Editing a minibinder against a LAGLIDADG homing endonuclease

The target is a homing endonuclease LAGLIDADG domain-containing protein from Leptosphaeria maculans.

Target sequence: MDAEGCFFVKSLYNKNNELRFVLGCQITQHSRDSLVMHKICSFFNCGRVEVSRMIYDNYVVTKLPDINKIIIPFFTKYPIRGSKRKEFECWVDVAKLMSSKAHLTKEGSEKILQTKLQMNTFRKEDGNN

Starting binder: MSIVEALKVILAYVRAGGAEDPEDLREAISVLKARERYRRAHEAYEEKYGPVPEDPGELTASEALALLGFFLQAYEEEQAE

Predicted starting complex, target first:
């Protein structure tokens, strides 16, 4: 199993059956040595380590202030290149929409869903790697 | 490029999924290896996992993450002096 990073937008319904979104990024590794994920948390001073099924370690960032103040500026200074750049740009657009509370409106939620679908299209284009 | 900047470049390579443009990765590894503590960390990685390719763009994201772990251990030790 290989490590991989991804930017994601998850769609969820809350207890009032209202559509909500979780914006995040993660690094996943199938590894016996999870210490590297904890070292990343310490180095960035944000995010958390989650363990899935005892065999995957995930470094995850989902707090919008951390995304806006740490993750986005990081990848602005150290740009993602190639095909994953388009995926990242879509992800940043969603972060802007959520920061402006647009996700609380029907129009904004629809725009986030369209952007999420566009992100998935760019992932499929990368699948031939 | 500083040590902290070099570590961030390797992390960015991992987050990108490992494939696209190795030039920044090559420079970051070179910057780190210029210092004895990090050169030893690089050697320890190679003892465990085999040689880092001459072209670092051939590293998978998983390999780059493992290498980063060795460099971050060196960084923590340097900070603890």
């Amino acid at each position: 199993m290989d490590a991989e990073g991804c930017f994601f937008v998850k769609s969820l319904y809350n207890k009032n059956n209202e559509l909500r979104f979780v914006l995040g990024c993660q690094i996943t590794q199938h590894s016996r040595d999870s210490l590297v994920m904890h070292k990343i948390c310490s180095f960035f001073n944000c995010g958390r380590v989650e363990v899935s099924r005892m065999i995957y370690d995930n470094y995850v960032v989902t707090k919008l202030p951390d995304i806006n103040k740490i993750i986005i500026p990081f990848f602005t200074k150290y740009p993602i290149r190639g095909s994953k750049r388009k995926e990242f740009e879509c992800w940043v657009d969603v972060a802007k929409l959520m920061s402006s509370k647009a996700h609380l409106t029907k129009e904004g939620s629809e725009k986030i869903l369209q952007t999420k679908l566009q992100m998935n299209t760019f992932r499929k284009e990368d699948g031939n790697n | 490029m500083s040590i902290v900047e070099a570590l961030k470049v390797i992390l960015a390579y991992v987050r990108a999924g490992g494939a696209e443009d190795p030039e920044d990765l090559r420079e970051a590894i070179s910057v780190l290896k210029a210092r004895e503590r990090y050169r030893r960390a690089h050697e320890a990685y190679e003892e465990k996992y085999g040689p880092v390719p001459e072209d670092p763009g051939e590293l998978t994201a998983s390999e780059a993450l493992a290498l980063l772990g060795f460099f971050l251990q060196a960084y923590e030790e340097e900070q603890a002096e």

Every structure and binding outcome here is computed, not measured.

Q: In the binder's first helix, K8 touches the target's F43, F74 and Y78, and R15 its C25, I27 and F75. Would K8P/R15F be predicted to mature affinity?

A: Yes, greatly, and it becomes the running best. P8 keeps lysine's partners, while F15 adds the target's G5 and F7. A ring probably suits this nonpolar patch better than a charge, though the edits' effects cannot be separated.

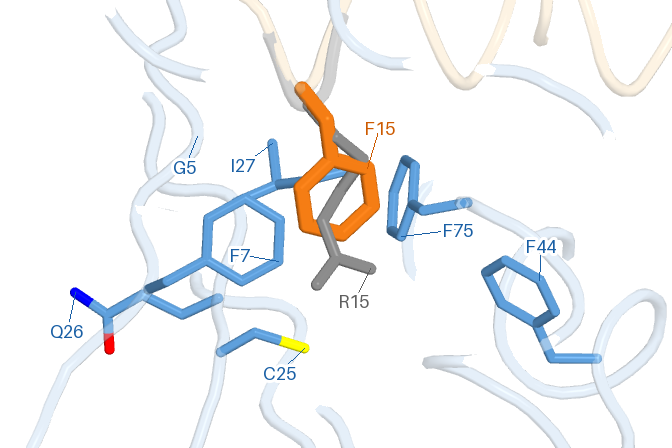
R15F amid the target's F7, C25, I27 and F75, with the old side chain gray, the new orange and the target blue. Throughout, dashed lines are the polar contacts of just the one model drawn; the text follows the consensus of the predictions, so the two can differ.

Q: P8 meets the target's aromatic cluster, and loop residue E20 sits near its like-charged D126. What happens to predicted binding with P8F/E20R?

A: It improves, giving a new running best. F8 also reaches the target's F44, and R20 hydrogen-bonds to its backbone at Y78 and P79. Removing a helix-straining proline and relieving repulsion could each help.

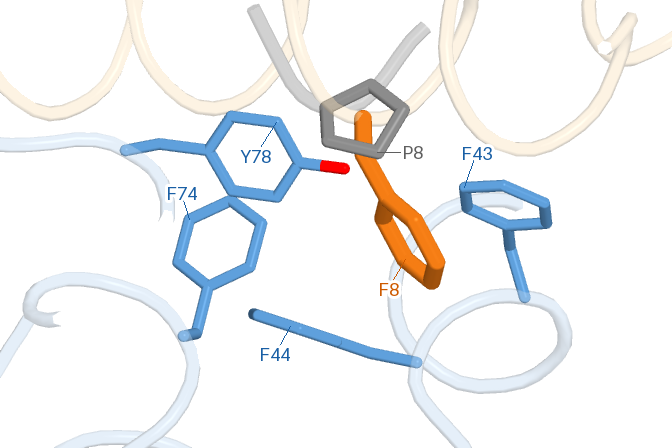
P8F beside the target's F43, F44, F74 and Y78.

Q: F15 occupies the target's C25 and I27 patch, and L68, in the fourth helix, touches its I40. Is F15Y/L68A expected to enhance affinity, reduce it or leave it unchanged?

A: Reduce it, so the running best stays. Y15 keeps the patch and gains a backbone hydrogen bond with the target's K84, but A68 loses steady contact. That gap or the added hydroxyl may be costly.

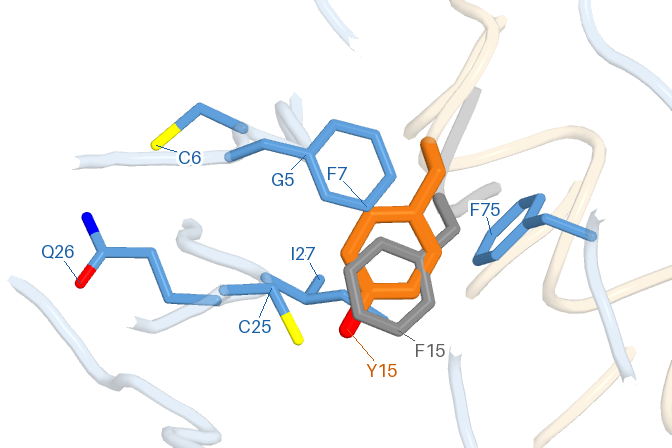
F15Y with the target's C25, I27 and F75.

Q: R20 bonds to the target's backbone, and D21 forms a salt bridge with its R81. Would R20M/D21W lose grip in the model?

A: Yes, its predicted grip loosens. M20 trades the original hydrogen bonds for a backbone bond with R81, and W21 touches R81 without pairing charges. This edge seems to favor polar partners over nonpolar bulk.

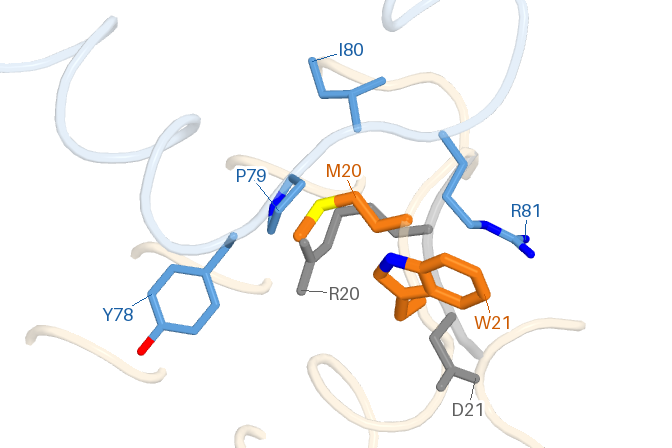
R20M/D21W along the target's Y78 to R81.

Q: V9 touches the target's Y78, and L72 lies across its K39, I40 and F43. Would V9A/L72E count as affinity-maturing?

A: No, predicted affinity erodes sharply. A9 still meets Y78, but E72 loses I40 and forms no salt bridge with K39. An unpaired charge on a greasy surface is the likelier culprit.

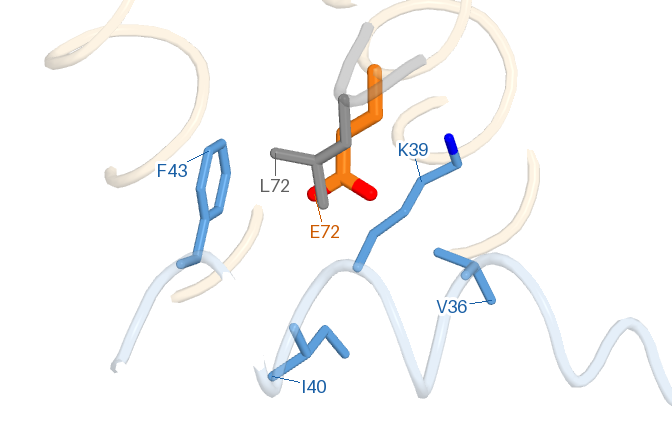
L72E facing the target's K39, I40 and F43.

Q: L68 and L72 both touch the target's I40. How does modelled binding respond to L68F/L72A?

A: It probably deteriorates. Both new residues meet the target's K39 and F43, but neither holds I40. A larger side chain apparently cannot make up for shrinking its neighbor here.

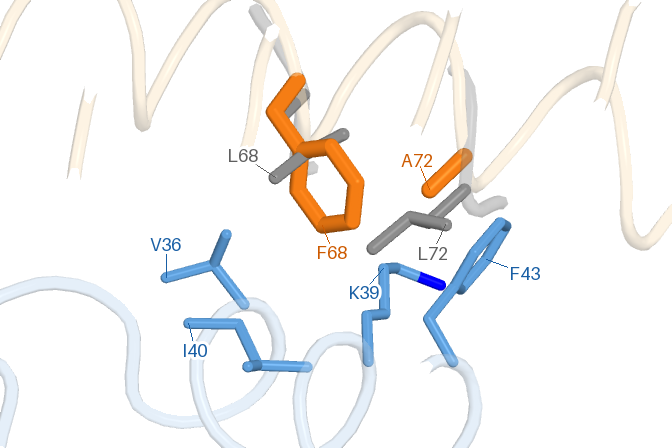
L68F/L72A near the target's K39, I40 and F43.

Q: F15 spans the target's G5, C25, Q26, I27 and F75, and loop residue A19 bonds backbone to backbone with its R81. Is F15L/A19K predicted to be enhancing, reducing or neutral?

A: Strongly affinity-reducing. L15 loses G5 and Q26, and K19 has no steady contact. Lysine near the positive R81 may unseat the loop, though the leucine could share the blame.

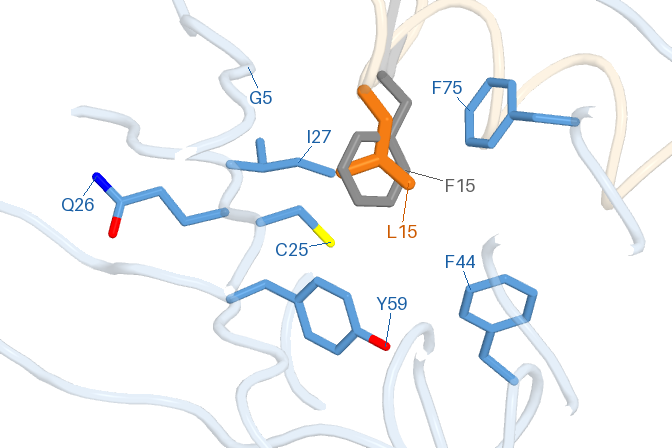
F15L with the target's C25, I27 and F75.

Q: F8 touches the target's F43, F44, F74 and Y78, while G18 in the loop and E47 in the third helix have no steady contact. Would F8K/G18R/E47R lose grip?

A: No, its predicted grip tightens, and it becomes the running best. K8, the starting residue, keeps all but F44, presumably through its long hydrocarbon stem. Neither arginine makes steady contact, so the contacts do not explain the gain.

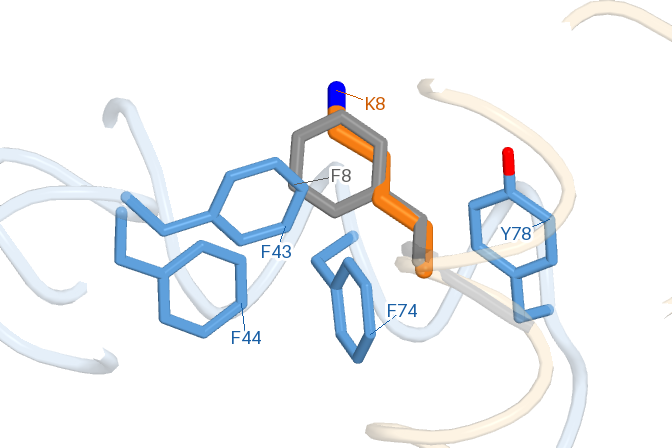
F8K against the target's F43, F74 and Y78.

Q: R18 has no steady partner, while R20 bonds to the target's backbone at Y78 and P79. Would R18G/R20Q mature affinity?

A: No, computed affinity erodes. G18 remains unpartnered, Q20 keeps only the Y78 bond, and F15 slips off the target's G5, C6 and F7. Glutamine may anchor the loop less well than the longer arginine.

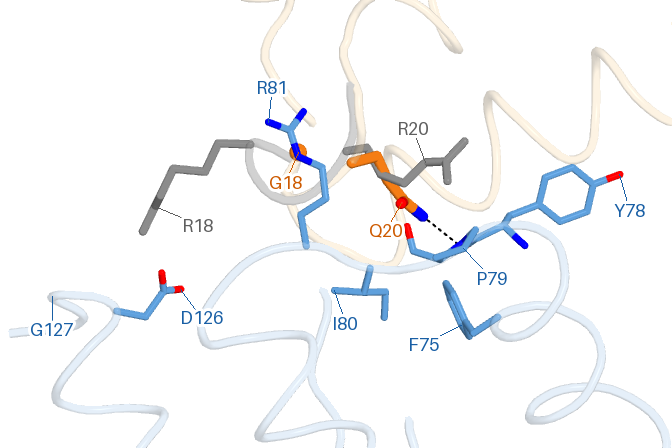
R18G/R20Q near the target's Y78, P79 and R81.

Q: A19 meets the target's R81 and K84, L72 its K39, I40 and F43, and Y75 its F43. What happens to binding with A19E/L72Q/Y75L?

A: It is predicted to deteriorate badly. E19 adds hydrogen bonds to the target's S83 and K84 but approaches the negative D126. Q72 keeps only K39, and L75 loses contact. Uncovering I40 and F43 probably outweighs the new bonds.

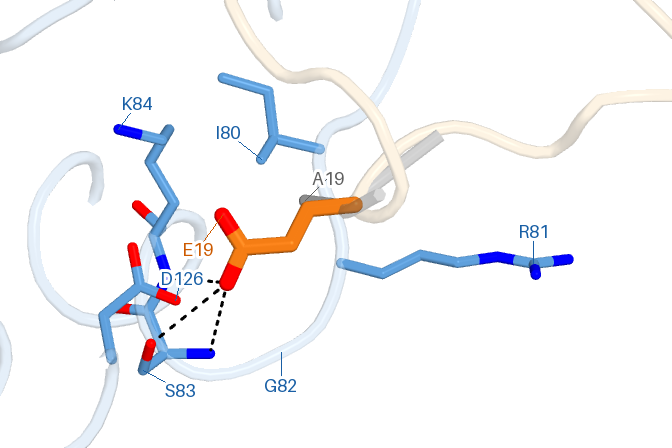
A19E among the target's R81, S83, K84 and D126.

Q: R18 is unpartnered, A19 bonds to the target's R81 backbone, and Y75 touches its F43. Is R18V/A19V/Y75I enhancing, reducing or neutral?

A: Affinity-reducing, by prediction. V19 only grazes R81, and V18 and I75 have no steady contact. Branching may distort the loop, and isoleucine seems to lack tyrosine's reach.

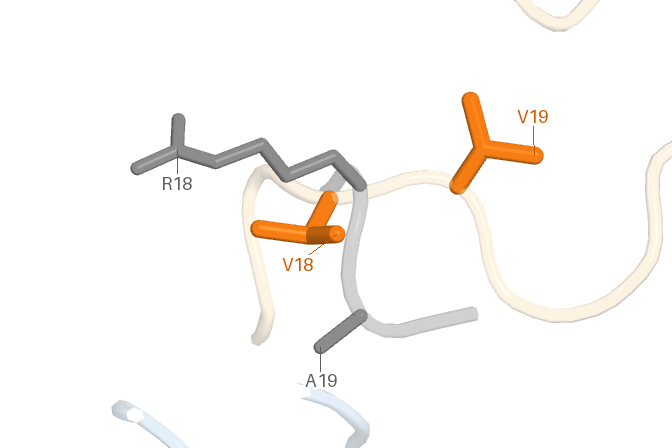
R18V/A19V with the old binder overlaid on the new pose, and no target residue near enough to draw.

Q: In the first helix, L7 touches the target's F43 and A16 its I80. Would L7N/A16R lose grip?

A: Yes, the modelled grip loosens. N7 still meets F43, and R16 bonds to the target's P79 backbone, but A19 loses R81 and R20 loses its Y78 bond. The arginine may crowd the loop, and asparagine is a poor match for a ring.

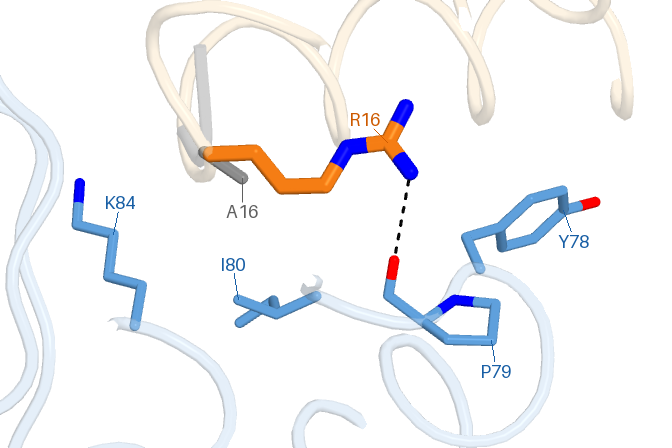
A16R beside the target's Y78, P79 and I80.

Q: F15 covers its nonpolar patch, L65 touches the target's Q29 and V36, and E76 forms a salt bridge with its K39. Would F15L/L65N/E76L mature affinity?

A: No, predicted affinity falls steeply. L15 loses the target's C6, F7 and C25, though it gains F44 and a backbone bond with G5. N65 keeps its partners but is polar, and L76 cannot pair with K39's charge. Any of these could contribute.

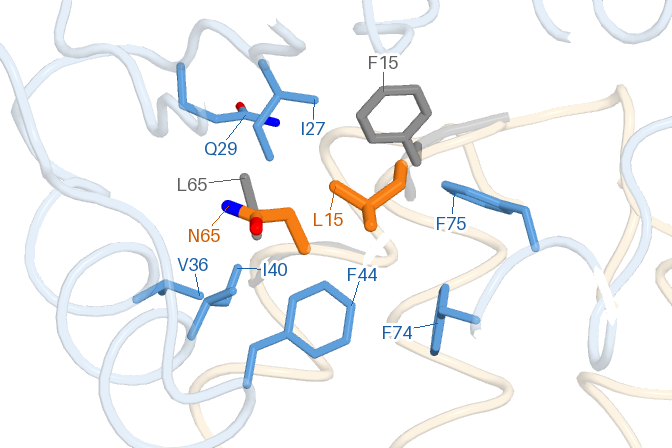
F15L/L65N with the target's I27, Q29, V36 and F75.

Q: V4 touches the target's F43, while Y49, in the third helix, has no steady contact. What happens to predicted binding with V4L/Y49A?

A: It stays about level, and the running best is kept. L4 still meets F43 and A49 remains unpartnered, so these look like tolerant positions.

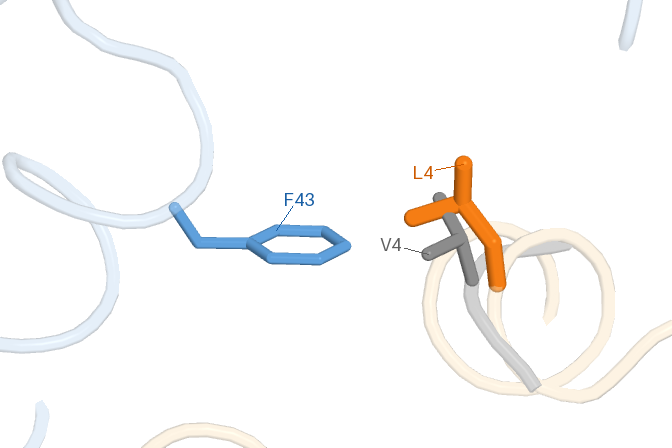
V4L next to the target's F43.

Q: R18 has no steady contact, and L68 rests against the target's I40. Is R18N/L68Y expected to be enhancing, reducing or neutral?

A: Affinity-reducing in the prediction. N18 has no partner either, and Y68 keeps I40, while V4 leaves the target's F43. The contacts explain little, though the ring may fit less comfortably than leucine.

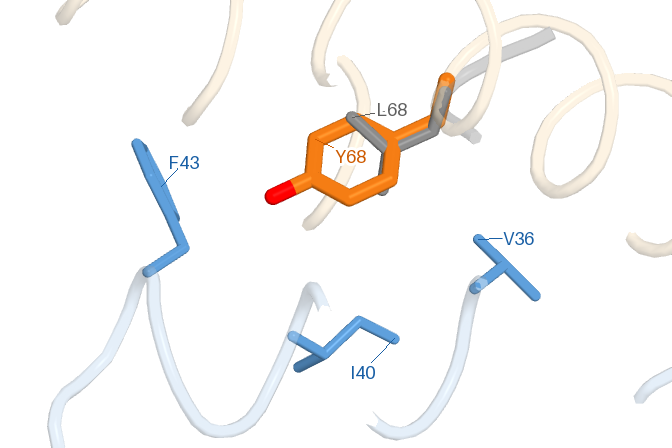
L68Y near the target's V36, I40 and F43.

Q: R18 is unpartnered, and R20 holds the target's backbone at Y78 and P79. Would R18G/R20E lose grip?

A: Yes, its computed grip loosens. G18 touches nothing steadily. E20 switches to a salt bridge with the target's R81, while A19 loses R81 and K84. The new charge pair seems not to repay the lost anchoring.

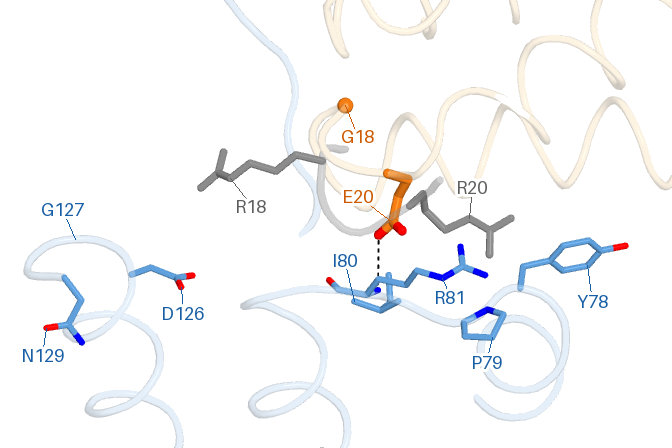
R18G/R20E near the target's Y78, R81 and D126.

Q: F15 covers its patch, R18 is unpartnered, and A61, in the fourth helix, touches the target's A3. Would F15L/R18G/A61L mature affinity?

A: No, predicted affinity stays about flat, and the running best stands. L15 keeps only the target's I27 and F75, G18 stays unpartnered, and L61 adds a backbone hydrogen bond with its D2. Either that edit and new first-helix contacts compensate, or the earlier F15L mutants suffered mainly from their accompanying edits.

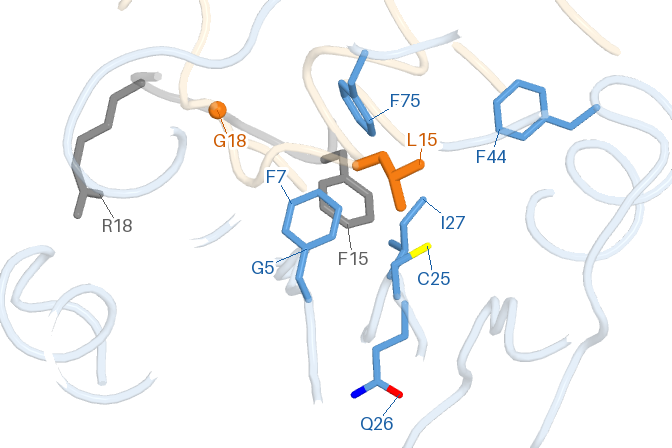
F15L/R18G with the target's C25, I27 and F75.

The best design overall is the F8K/G18R/E47R mutant, predicted to bind far better than the start. Because position 8 returns to lysine, its net edits are R15F/G18R/E20R/E47R.

Final binder: MSIVEALKVILAYVFAGRARDPEDLREAISVLKARERYRRAHEAYERKYGPVPEDPGELTASEALALLGFFLQAYEEEQAE

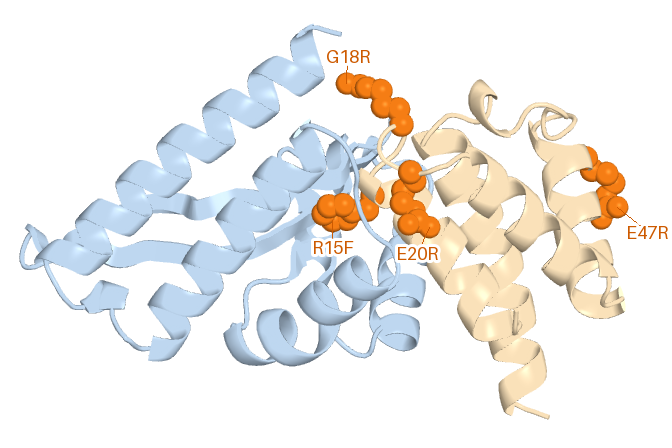
The final complex, with the target pale blue, the binder pale orange and side chains changed from the start as orange spheres.

What does this target want? The predictions favor a nonpolar core with polar anchors at its edges, though no edit was tested alone. The binder's first helix covers the target's F43, F74 and Y78 through L7, K8 and L11, with some freedom at 4 and 8. Phenylalanine is favored at 15 for the patch around the target's I27 and F75, although leucine holds level in one combination.

In the fourth helix, the predictions favor leucines at 65, 68 and 72 against the target's V36, I40 and F43, tyrosine at 75, and glutamate at 76 to pair with its K39. In and beside the loop, they favor alanines at 16 and 19 and arginine at 20 to hold the target's backbone around Y78 to R81. Arginines at 18 and 47 are carried along without an evident contact role.

They disfavor polar or small residues at 72, rings or alanine at 68, bulk at 19, and new hydrogen bonds or salt bridges that displace the loop's existing anchors.